Interviewer: Which surface of the target, a bacterial YdhG-like domain-containing protein, does this antibody Fv cover?

Designer: A patch of strands rich in aromatic side chains, bordered by loops carrying both charges. Every structure and binding outcome here is computed, not measured.

Interviewer: The target is: MTSPAHQAIIDKIDPQKRQEIQQLHDLITSIVPDWEQWETKGIMGWGRYSYQGSSKACSGEWFHIGLSANKTGLSVYIIPSDENGMLPEQAKDKLGVASIGKSCIRTKSITKLNLPELEKLLKQAKSIIDS

The starting binder is: VH: QVQLQHSGGGLEQPGGSLRISCAASGFIYKYPDSSWVRQAPGKGLQWVSTIRSAGGRTHYADSVRGRFTVSRDTSKNMVYLQMNSLRVEDTALYYCVKSGPPHDFWGQGTLVTVSS VL: DIQMTQSPATLSVSPGETVTLSCRASQSDNGWPAWYRHKAGQAPMILVSGFLFRASGAPARFSGSGYGTEFTLTITSLQSEDFAVYYCLQDDGYRLTFGQGTKVEVK

In silico complex, binder last:
């Protein structure tokens, strides 16, 4: 169940990475099948929320989970946090060969990731938002 | 609407103490990380301290370690900076910065002046 | 400790020009880079987050790029409000590390 917005992005991804992106897309979609699929800034997003700062310049919309690819690799974004902080940071040493930012997991290949651990984080993100 | 309200600030003598605080509201996610960043007159932005969203883990710039203590009250959405053993070089505008994807949010700052 | 080095320190340019500001981290880490514009008397304004992502309220003339330890900010068609100090920042989860700033000034 890939939205037209996501399919358009997938079709433009380098063929060598497209299969891996599709596998990640399927995993994410299986966990949050009811979340809106949309695109912003070239990132495939699941879920949409508004944030409002003190001005229009500090306001906008963002995703709860994101997926993108570039020539250096794949990025999975997990935005929800719990009382222990950002979810990717909490799994920093458990995700396999990946560069872990606050809310971002970057890897050269899905074969380098600990997919069971990634799935766990995605389910945690779902639980935080749906509860 | 995200709001970061500063309070505290003011004039103090070297060796004195001061506490500044930041009240947060309107964030989508609970327990965002909080940081203090300062700018001394004519200088760039300098990180001071961070308190992590969970567990209250704290981190400090070398220039303030042992003198400043960052803390929070999650029930009131407050973050505090206790500044002891103040020095003239601590004179700065102090900003509260809180994580709030897609980017961090900044307060307007509070002025701390340390002079004899 | 990670250090962030910005170049140039000062840039004298005319309105309407295109400029590129650079920032280099002393070591690669898993941080979250960002670019800010800071005008005196105001809170810093976020322009770019996560190497590439222009903040929603940042004008389209701002764009970011970067990989590893190298980050850039490009400003096309400079406007009057763009004459300010620009900071790069890396958030590694434990601290925020700022570059020393790049002053963009008229002429």
């Amino acid at each position: 169940m890939t939205s037209p917005a996501h399919q358009a992005i997938i079709d433009k991804i380098d063929p060598q990475k497209r299969q891996e992106i599709q596998q990640l897309h399927d995993l994410i979609t299986s966990i949050v099948p009811d979340w809106e699929q949309w695109e912003t800034k070239g990132i495939m997003g699941w879920g949409r929320y508004s944030y409002q700062g003190s001005s229009k310049a500090c306001s906008g919309e963002w995703f709860h989970i994101g997926l993108s690819a570039n020539k250096t690799g794949l990025s999975v974004y997990i935005i929800p946090s719990d009382e222990n902080g950002m979810l990717p940071e909490q799994a920093k040493d458990k995700l396999g060969v990946a560069s872990i930012g606050k809310s971002c997991i970057r890897t050269k290949s899905i074969t380098k990731l600990n997919l069971p651990e990634l799935e766990k984080l995605l389910k945690q993100a779902k639980s935080i938002i749906d509860s | 609407q995200v709001q970061l309200q500063h309070s505290g600030g003011g004039l103090e003598q070297p060796g004195g103490s001061l506490r500044i605080s930041c009240a947060a509201s309107g964030f989508i996610y609970k327990y965002p990380d909080s940081s203090w960043v300062r700018q001394a007159p004519g200088k760039g932005l300098q990180w001071v301290s961070t308190i992590r969203s969970a567990g209250g883990r704290t981190h400090y710039a070398d220039s303030v370690r042992g003198r400043f203590t960052v803390s929070r009250d999650t029930s009131k959405n407050m973050v505090y900076l206790q500044m002891n053993s103040l020095r003239v070089e601590d004179t700065a505008l102090y900003y509260c910065v809180k994580s709030g994807p897609p980017h961090d949010f900044w307060g307007q700052g509070t002025l701390v002046t340390v002079s004899s | 400790d990670i250090q962030m080095t910005q170049s140039p320190a000062t840039l004298s340019v005319s309105p309407g020009e295109t400029v590129t500001l650079s920032c280099r981290a002393s070591q690669s880490d898993n941080g979250w880079p960002a670019w800010y514009r800071h005008k005196a008397g105001q809170a810093p304004m976020i322009l770019v987050s996560g190497f590439l992502f222009r903040a929603s309220g940042a004008p389209a003339r701002f764009s970011g790029s970067g990989y590893g330890t190298e980050f850039t900010l490009t400003i096309t068609s400079l406007q009057s409000e763009d004459f300010a100090v620009y900071y790069c920042l890396q958030d590694d989860g434990y601290r925020l590390t700022f570059g020393q700033g790049t002053k963009v000034e008229v002429k």

Numbering runs sequentially along each chain. Binder residues are marked VH or VL, and unmarked residues are the target's. If we introduce VH Tyr29→Asp and VH Pro101→Lys, should we expect improvement?

Designer: No, expect a steep decline. VH Tyr29 ordinarily rests against Tyr49, Ile79 and Pro80 and hydrogen-bonds to His64, while VH Pro101 meets Ile79 and Met86. The variant cannot be placed reliably. Charges probably suit this largely nonpolar patch poorly, though either mutation could be responsible.

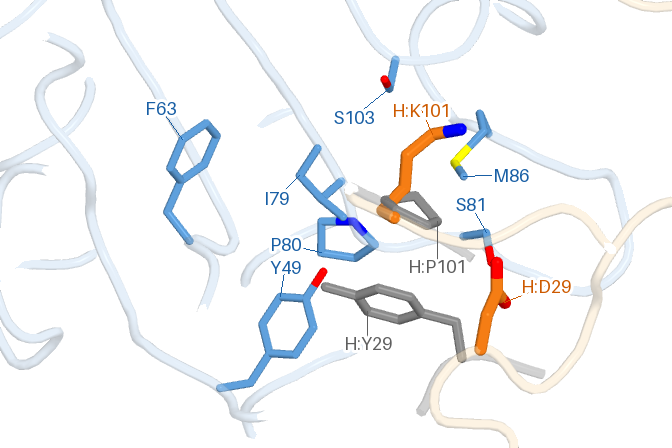
VH Tyr29→Asp and VH Pro101→Lys near Tyr49, Ile79 and Met86, with old side chains gray, new ones orange and target residues blue. In every panel, a dashed line is a polar contact in that particular model; the description keeps to bonds found in a majority of the models.

Interviewer: Choose a label for VH Phe105→Leu with VL Phe53→Ser: beneficial, detrimental or neutral.

Designer: Detrimental, by prediction. VH Phe105 lies against Tyr51 and Gly53, and VL Phe53 against Lys41, Ile43 and Tyr77. Both smaller replacements only graze the target, so lost packing at either site may explain it.

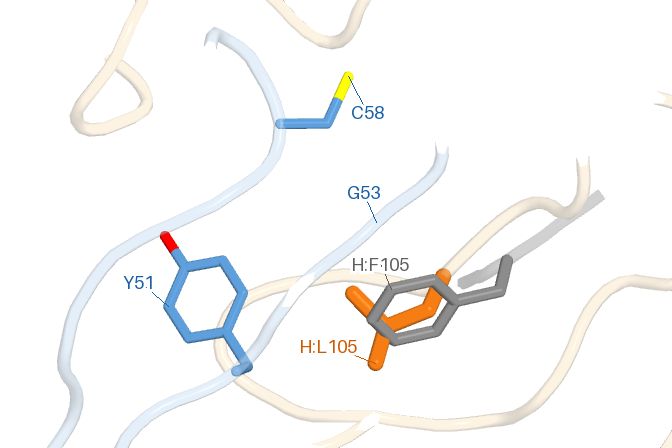
VH Phe105→Leu beside Tyr51, Gly53 and Cys58.

Interviewer: Is the VL Phe53→Thr variant predicted to bind less or more avidly than the running best?

Designer: More avidly, and it becomes the running best. Threonine keeps the Lys41 contact and gives up Ile43 and Tyr77. The ring is evidently dispensable, although the contacts don't explain the gain.

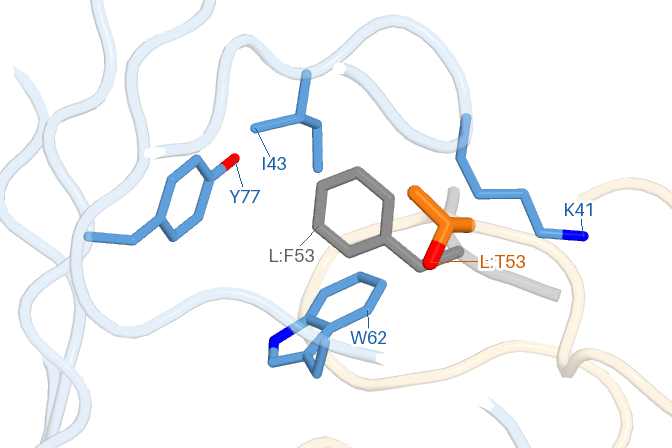
VL Phe53→Thr among Lys41, Ile43, Trp62 and Tyr77.

Interviewer: Characterise the outcome of VH Ile28→Thr with VH Arg57→Ser.

Designer: Predicted binding is about unchanged, so neither is kept. Threonine leans on Tyr49 as isoleucine does, and neither residue at VH 57 holds a lasting contact.

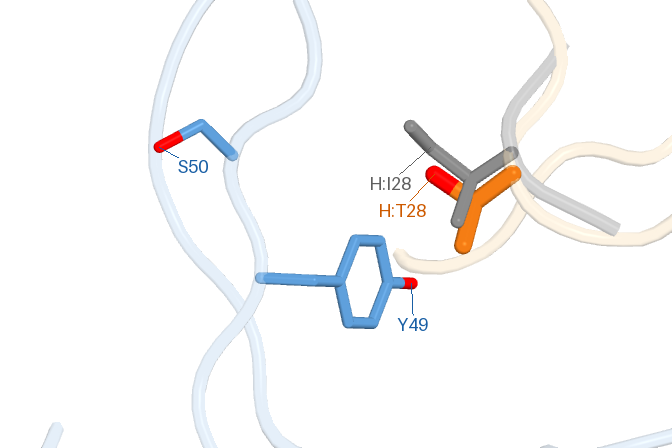
VH Ile28→Thr next to Tyr49 and Ser50.

Interviewer: Do VH Ile28→Pro and VL Gly31→Asp weaken or strengthen the modelled grip?

Designer: They strengthen it greatly in the prediction, and both carry forward. Proline retains the Tyr49 contact. Where VL Gly31 only brushes Arg106, aspartate fits against Gly101 and hydrogen-bonds to the Lys102 backbone. That anchor plausibly helps, and proline may stiffen its own loop, but their contributions aren't separated.

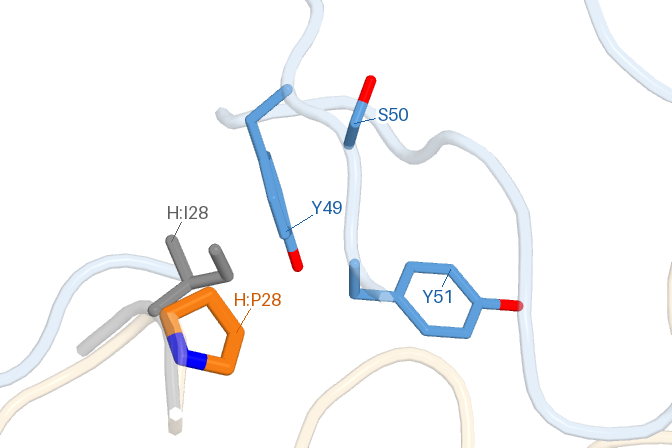
VH Ile28→Pro beside Tyr49, Ser50 and Tyr51.

Interviewer: Good or bad for binding: VH Pro28→Gly with VL Asp31→Gly, VL Arg54→Phe and VL Asp92→Asn?

Designer: Predicted to be very bad, with no dependable placement. The glycines remove side chains that meet Tyr49 and the Lys102 backbone, and may loosen both loops. Removing VL Arg54's positive charge near Lys41 doesn't rescue the combination, and VL Asp92 has only a faint Lys102 contact to lose.

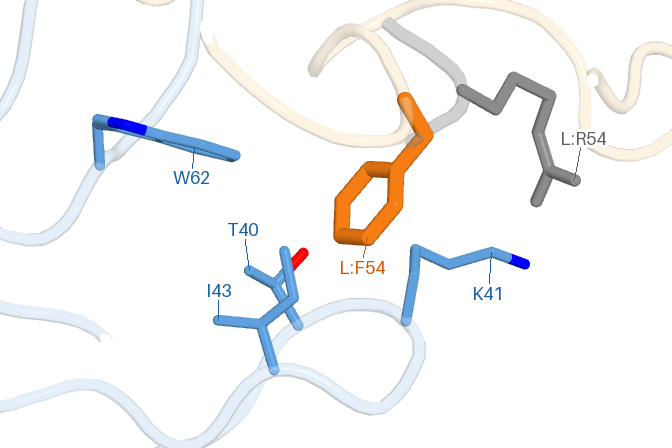
VL Arg54→Phe near Lys41, Ile43 and Trp62, with the variant laid onto the earlier design's pose.

Interviewer: Should we expect improvement from VH Asp33→Arg with VL Thr53→Ile, VL Arg54→Asn and VL Ser56→Asp?

Designer: No, expect a large decline. VH Asp33 forms a salt bridge with Lys102, which arginine loses while bringing a like charge. That is my main suspect, since the VL changes look benign: isoleucine keeps threonine's contacts, asparagine's backbone bonds to Lys41, and aspartate gains a salt bridge to it.

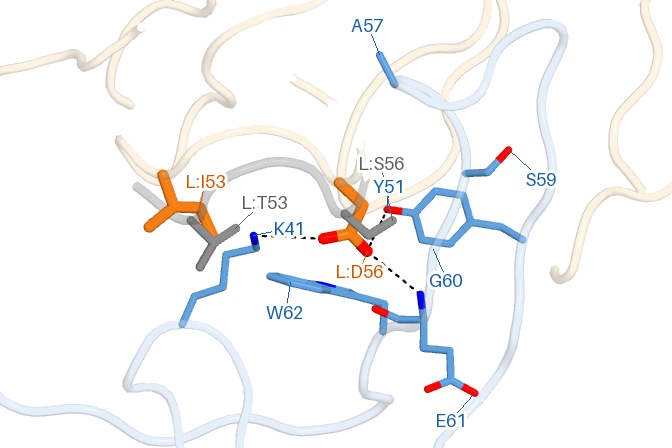
VL Ser56→Asp and VL Thr53→Ile around Lys41, Tyr51, Ser59 and Trp62.

Interviewer: Beneficial, detrimental or neutral: VH Tyr31→Glu with VH Phe105→Leu?

Designer: Strongly detrimental, as computed. VH Tyr31 lies across Asp82 and Glu83, and VH Phe105 against Tyr51, but neither replacement keeps a stable contact. The acidic loop may repel glutamate, and leucine again fails to reproduce the ring's packing.

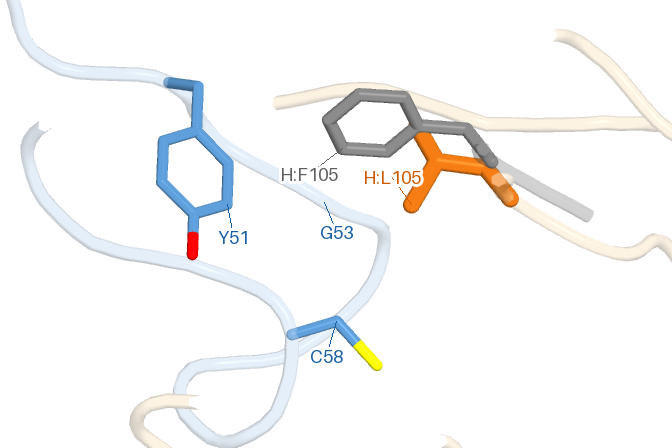
VH Phe105→Leu with Tyr51, Gly53 and Cys58.

Interviewer: With VH Tyr29→Trp and VL Ser56→Val, is binding expected to be less or more avid?

Designer: About equally avid in the prediction, so the running best stands. Tryptophan keeps Tyr49 and trades Ile79, Pro80 and the His64 bond for Tyr51. Valine loses serine's bond to the Ser59 backbone. Those hydrogen bonds appear expendable, or new packing offsets them.

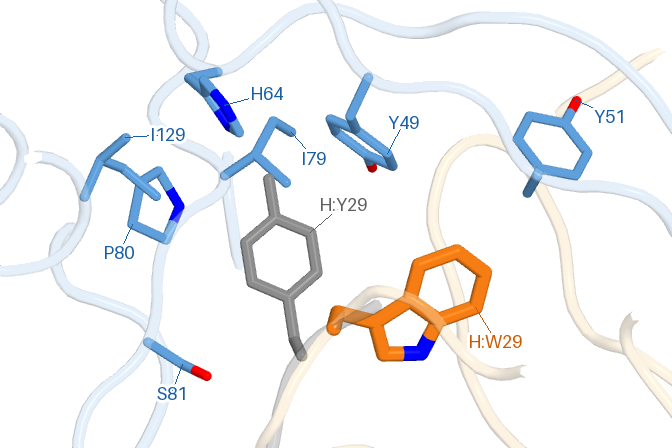
VH Tyr29→Trp among Tyr49, Tyr51, His64 and Ile79.

Interviewer: How would you characterise VH Tyr31→Ser and VH Pro102→Ile with VL Asn30→Tyr and VL Gly93→Gln?

Designer: Severely impaired predicted binding. In the running best, VH Tyr31 covers the acidic loop, VH Pro102 nestles against Tyr51 and Trp62, and VL Asn30 bonds to the Ile100 backbone, while VL Gly93 skims Lys102. The variant has no trustworthy bound arrangement, so I can't apportion blame.

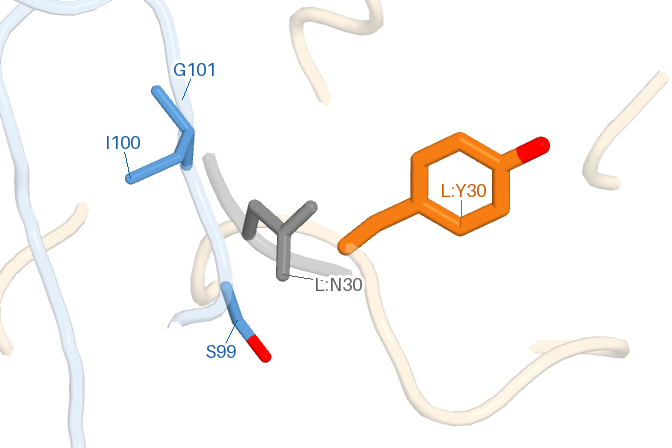
VL Asn30→Tyr near Ser99, Ile100 and Gly101, with the variant laid onto the earlier design's pose.

Interviewer: Would VH Tyr31→Arg with VL Asp31→Tyr weaken or strengthen the expected grip?

Designer: The modelled grip weakens sharply. Arginine gains a salt bridge to Glu83 but loses Asp82, while the new VL tyrosine touches Gly101 and Lys102 without aspartate's backbone bond. Nearby VL contacts with Ile79 and Trp62 also disappear. An added charge pair doesn't guarantee a better interface.

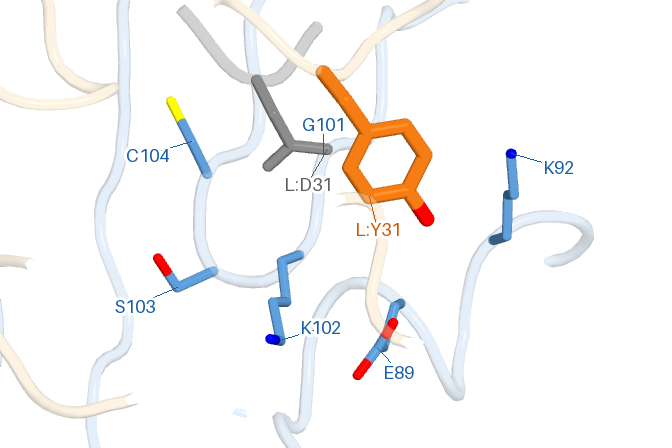
VL Asp31→Tyr beside Gly101, Lys102 and Ser103.

Interviewer: Good or bad: VH Tyr31→Arg with VL Asp31→Glu, VL Ala55→Val and VL Ser56→Pro?

Designer: Very bad for predicted binding. Glutamate preserves the Lys102 backbone bond, but arginine again loses Asp82. Valine and proline make only glancing contacts, and the Ser59 bond goes. Suspicion grows around replacing VH Tyr31, though that change never comes alone.

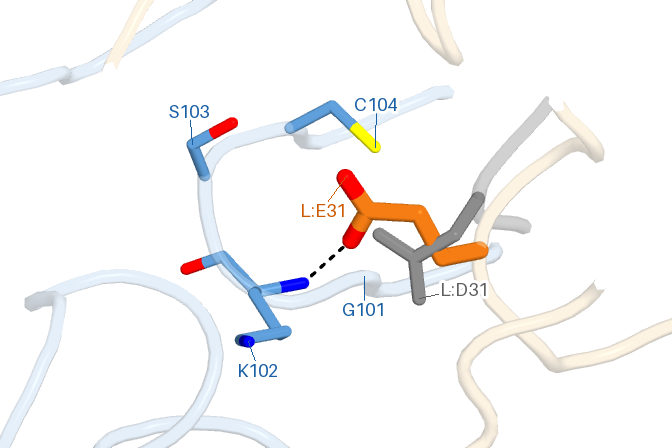
VL Asp31→Glu beside Gly101, Lys102 and Cys104.

Interviewer: If we introduce VH Gly55→Tyr with VL Trp32→Phe, VL Asp92→Glu and VL Gly93→His, should the binder improve?

Designer: No, expect a major decline. Where the glycines scarcely reach the target, tyrosine meets Asn84 and histidine hydrogen-bonds to Glu89. Phenylalanine keeps tryptophan's Arg106 contact, and glutamate holds nothing steadily. VH Ala54 loses Asn84 and VL Thr53 loses Trp62, but the contacts don't readily explain so large a drop. Perhaps these loops need glycine's flexibility.

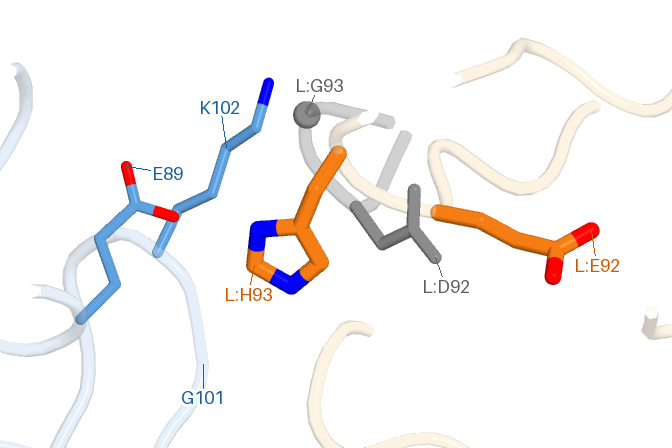
VL Gly93→His and VL Asp92→Glu near Glu89, Gly101 and Lys102.

Interviewer: Which label fits VH Phe105→Tyr with VL Gly93→Lys: beneficial, detrimental or neutral?

Designer: Detrimental, the prediction says. Tyrosine keeps Tyr51 and adds Gly53, which looks harmless. Lysine, replacing a glycine that only skims Lys102, puts positive charge near Lys92, so repulsion may contribute, as may losing glycine itself.

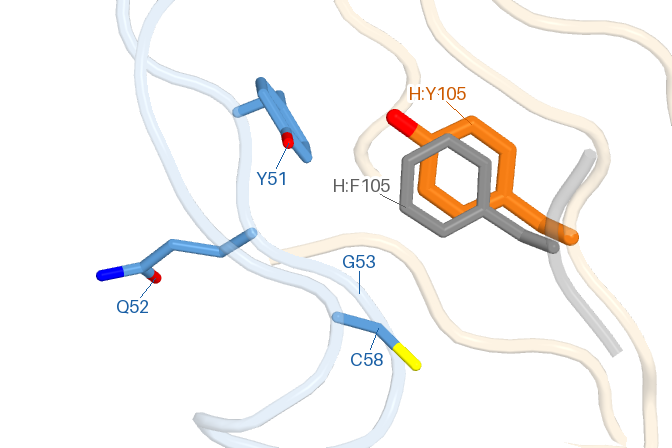
VH Phe105→Tyr beside Tyr51, Gln52 and Gly53.

Interviewer: Should VH Pro32→Gly and VH Ala54→Gly with VL Trp32→Tyr and VL Thr53→Ala bind less or more avidly than the running best?

Designer: More avidly, as modelled, and all four are kept. VH Gly54 exchanges alanine's Asn84 packing for a backbone-to-backbone bond with Glu83. VH Gly32 brushes Ser81, where proline has no lasting contact, and neighbouring VH Tyr29 gains packing against His64 and Ile129. VL Tyr32 retains Arg106, and VL Ala53 keeps Lys41 while releasing Trp62. The glycines may let the VH loops settle closer, but no single mutation can take the credit.

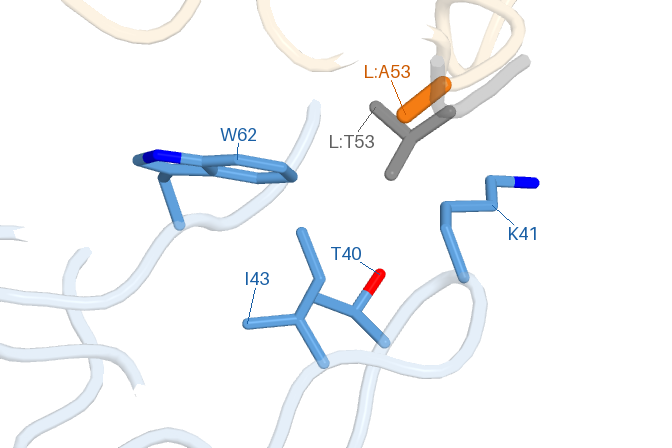
VL Thr53→Ala near Lys41, Ile43 and Trp62.

Interviewer: Which design comes out best overall?

Designer: That one, predicted to bind far better than the start. It carries VH Ile28→Pro, VH Pro32→Gly, VH Ala54→Gly, VL Gly31→Asp, VL Trp32→Tyr and VL Phe53→Ala, the last by way of threonine.

Its sequence is: VH: QVQLQHSGGGLEQPGGSLRISCAASGFPYKYGDSSWVRQAPGKGLQWVSTIRSGGGRTHYADSVRGRFTVSRDTSKNMVYLQMNSLRVEDTALYYCVKSGPPHDFWGQGTLVTVSS VL: DIQMTQSPATLSVSPGETVTLSCRASQSDNDYPAWYRHKAGQAPMILVSGFLARASGAPARFSGSGYGTEFTLTITSLQSEDFAVYYCLQDDGYRLTFGQGTKVEVK

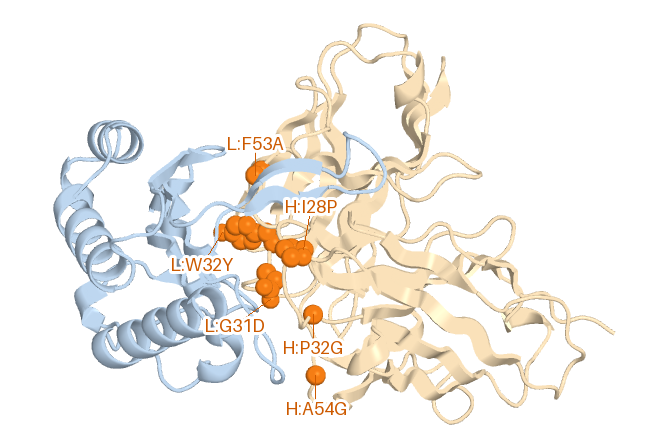
The final complex, with the target pale blue, the binder pale orange and side chains that differ from the start as orange spheres.

Interviewer: What does this target want from a binder?

Designer: The predictions favor rings against its aromatic patch: tyrosine or tryptophan at VH 29, prolines at VH 28, 101 and 102, and phenylalanine at VH 105. Around Lys102 they favor acids, with VH Asp33 and VL Asp91 pairing with its charge and VL Asp31 bonding to its backbone. The Asp82–Glu83 loop seems best served by VH Tyr31 and backbone bonds from VH Gly54 and VH Gly55, while VL 53 does well with threonine or alanine.

They argue against charges on the nonpolar patch, positive side chains near Lys102 or Lys92, leucine at VH 105, and replacing VH Tyr31 or VL Gly93. Most of these preferences are inferred from combined mutations, since only VL Phe53→Thr appears alone.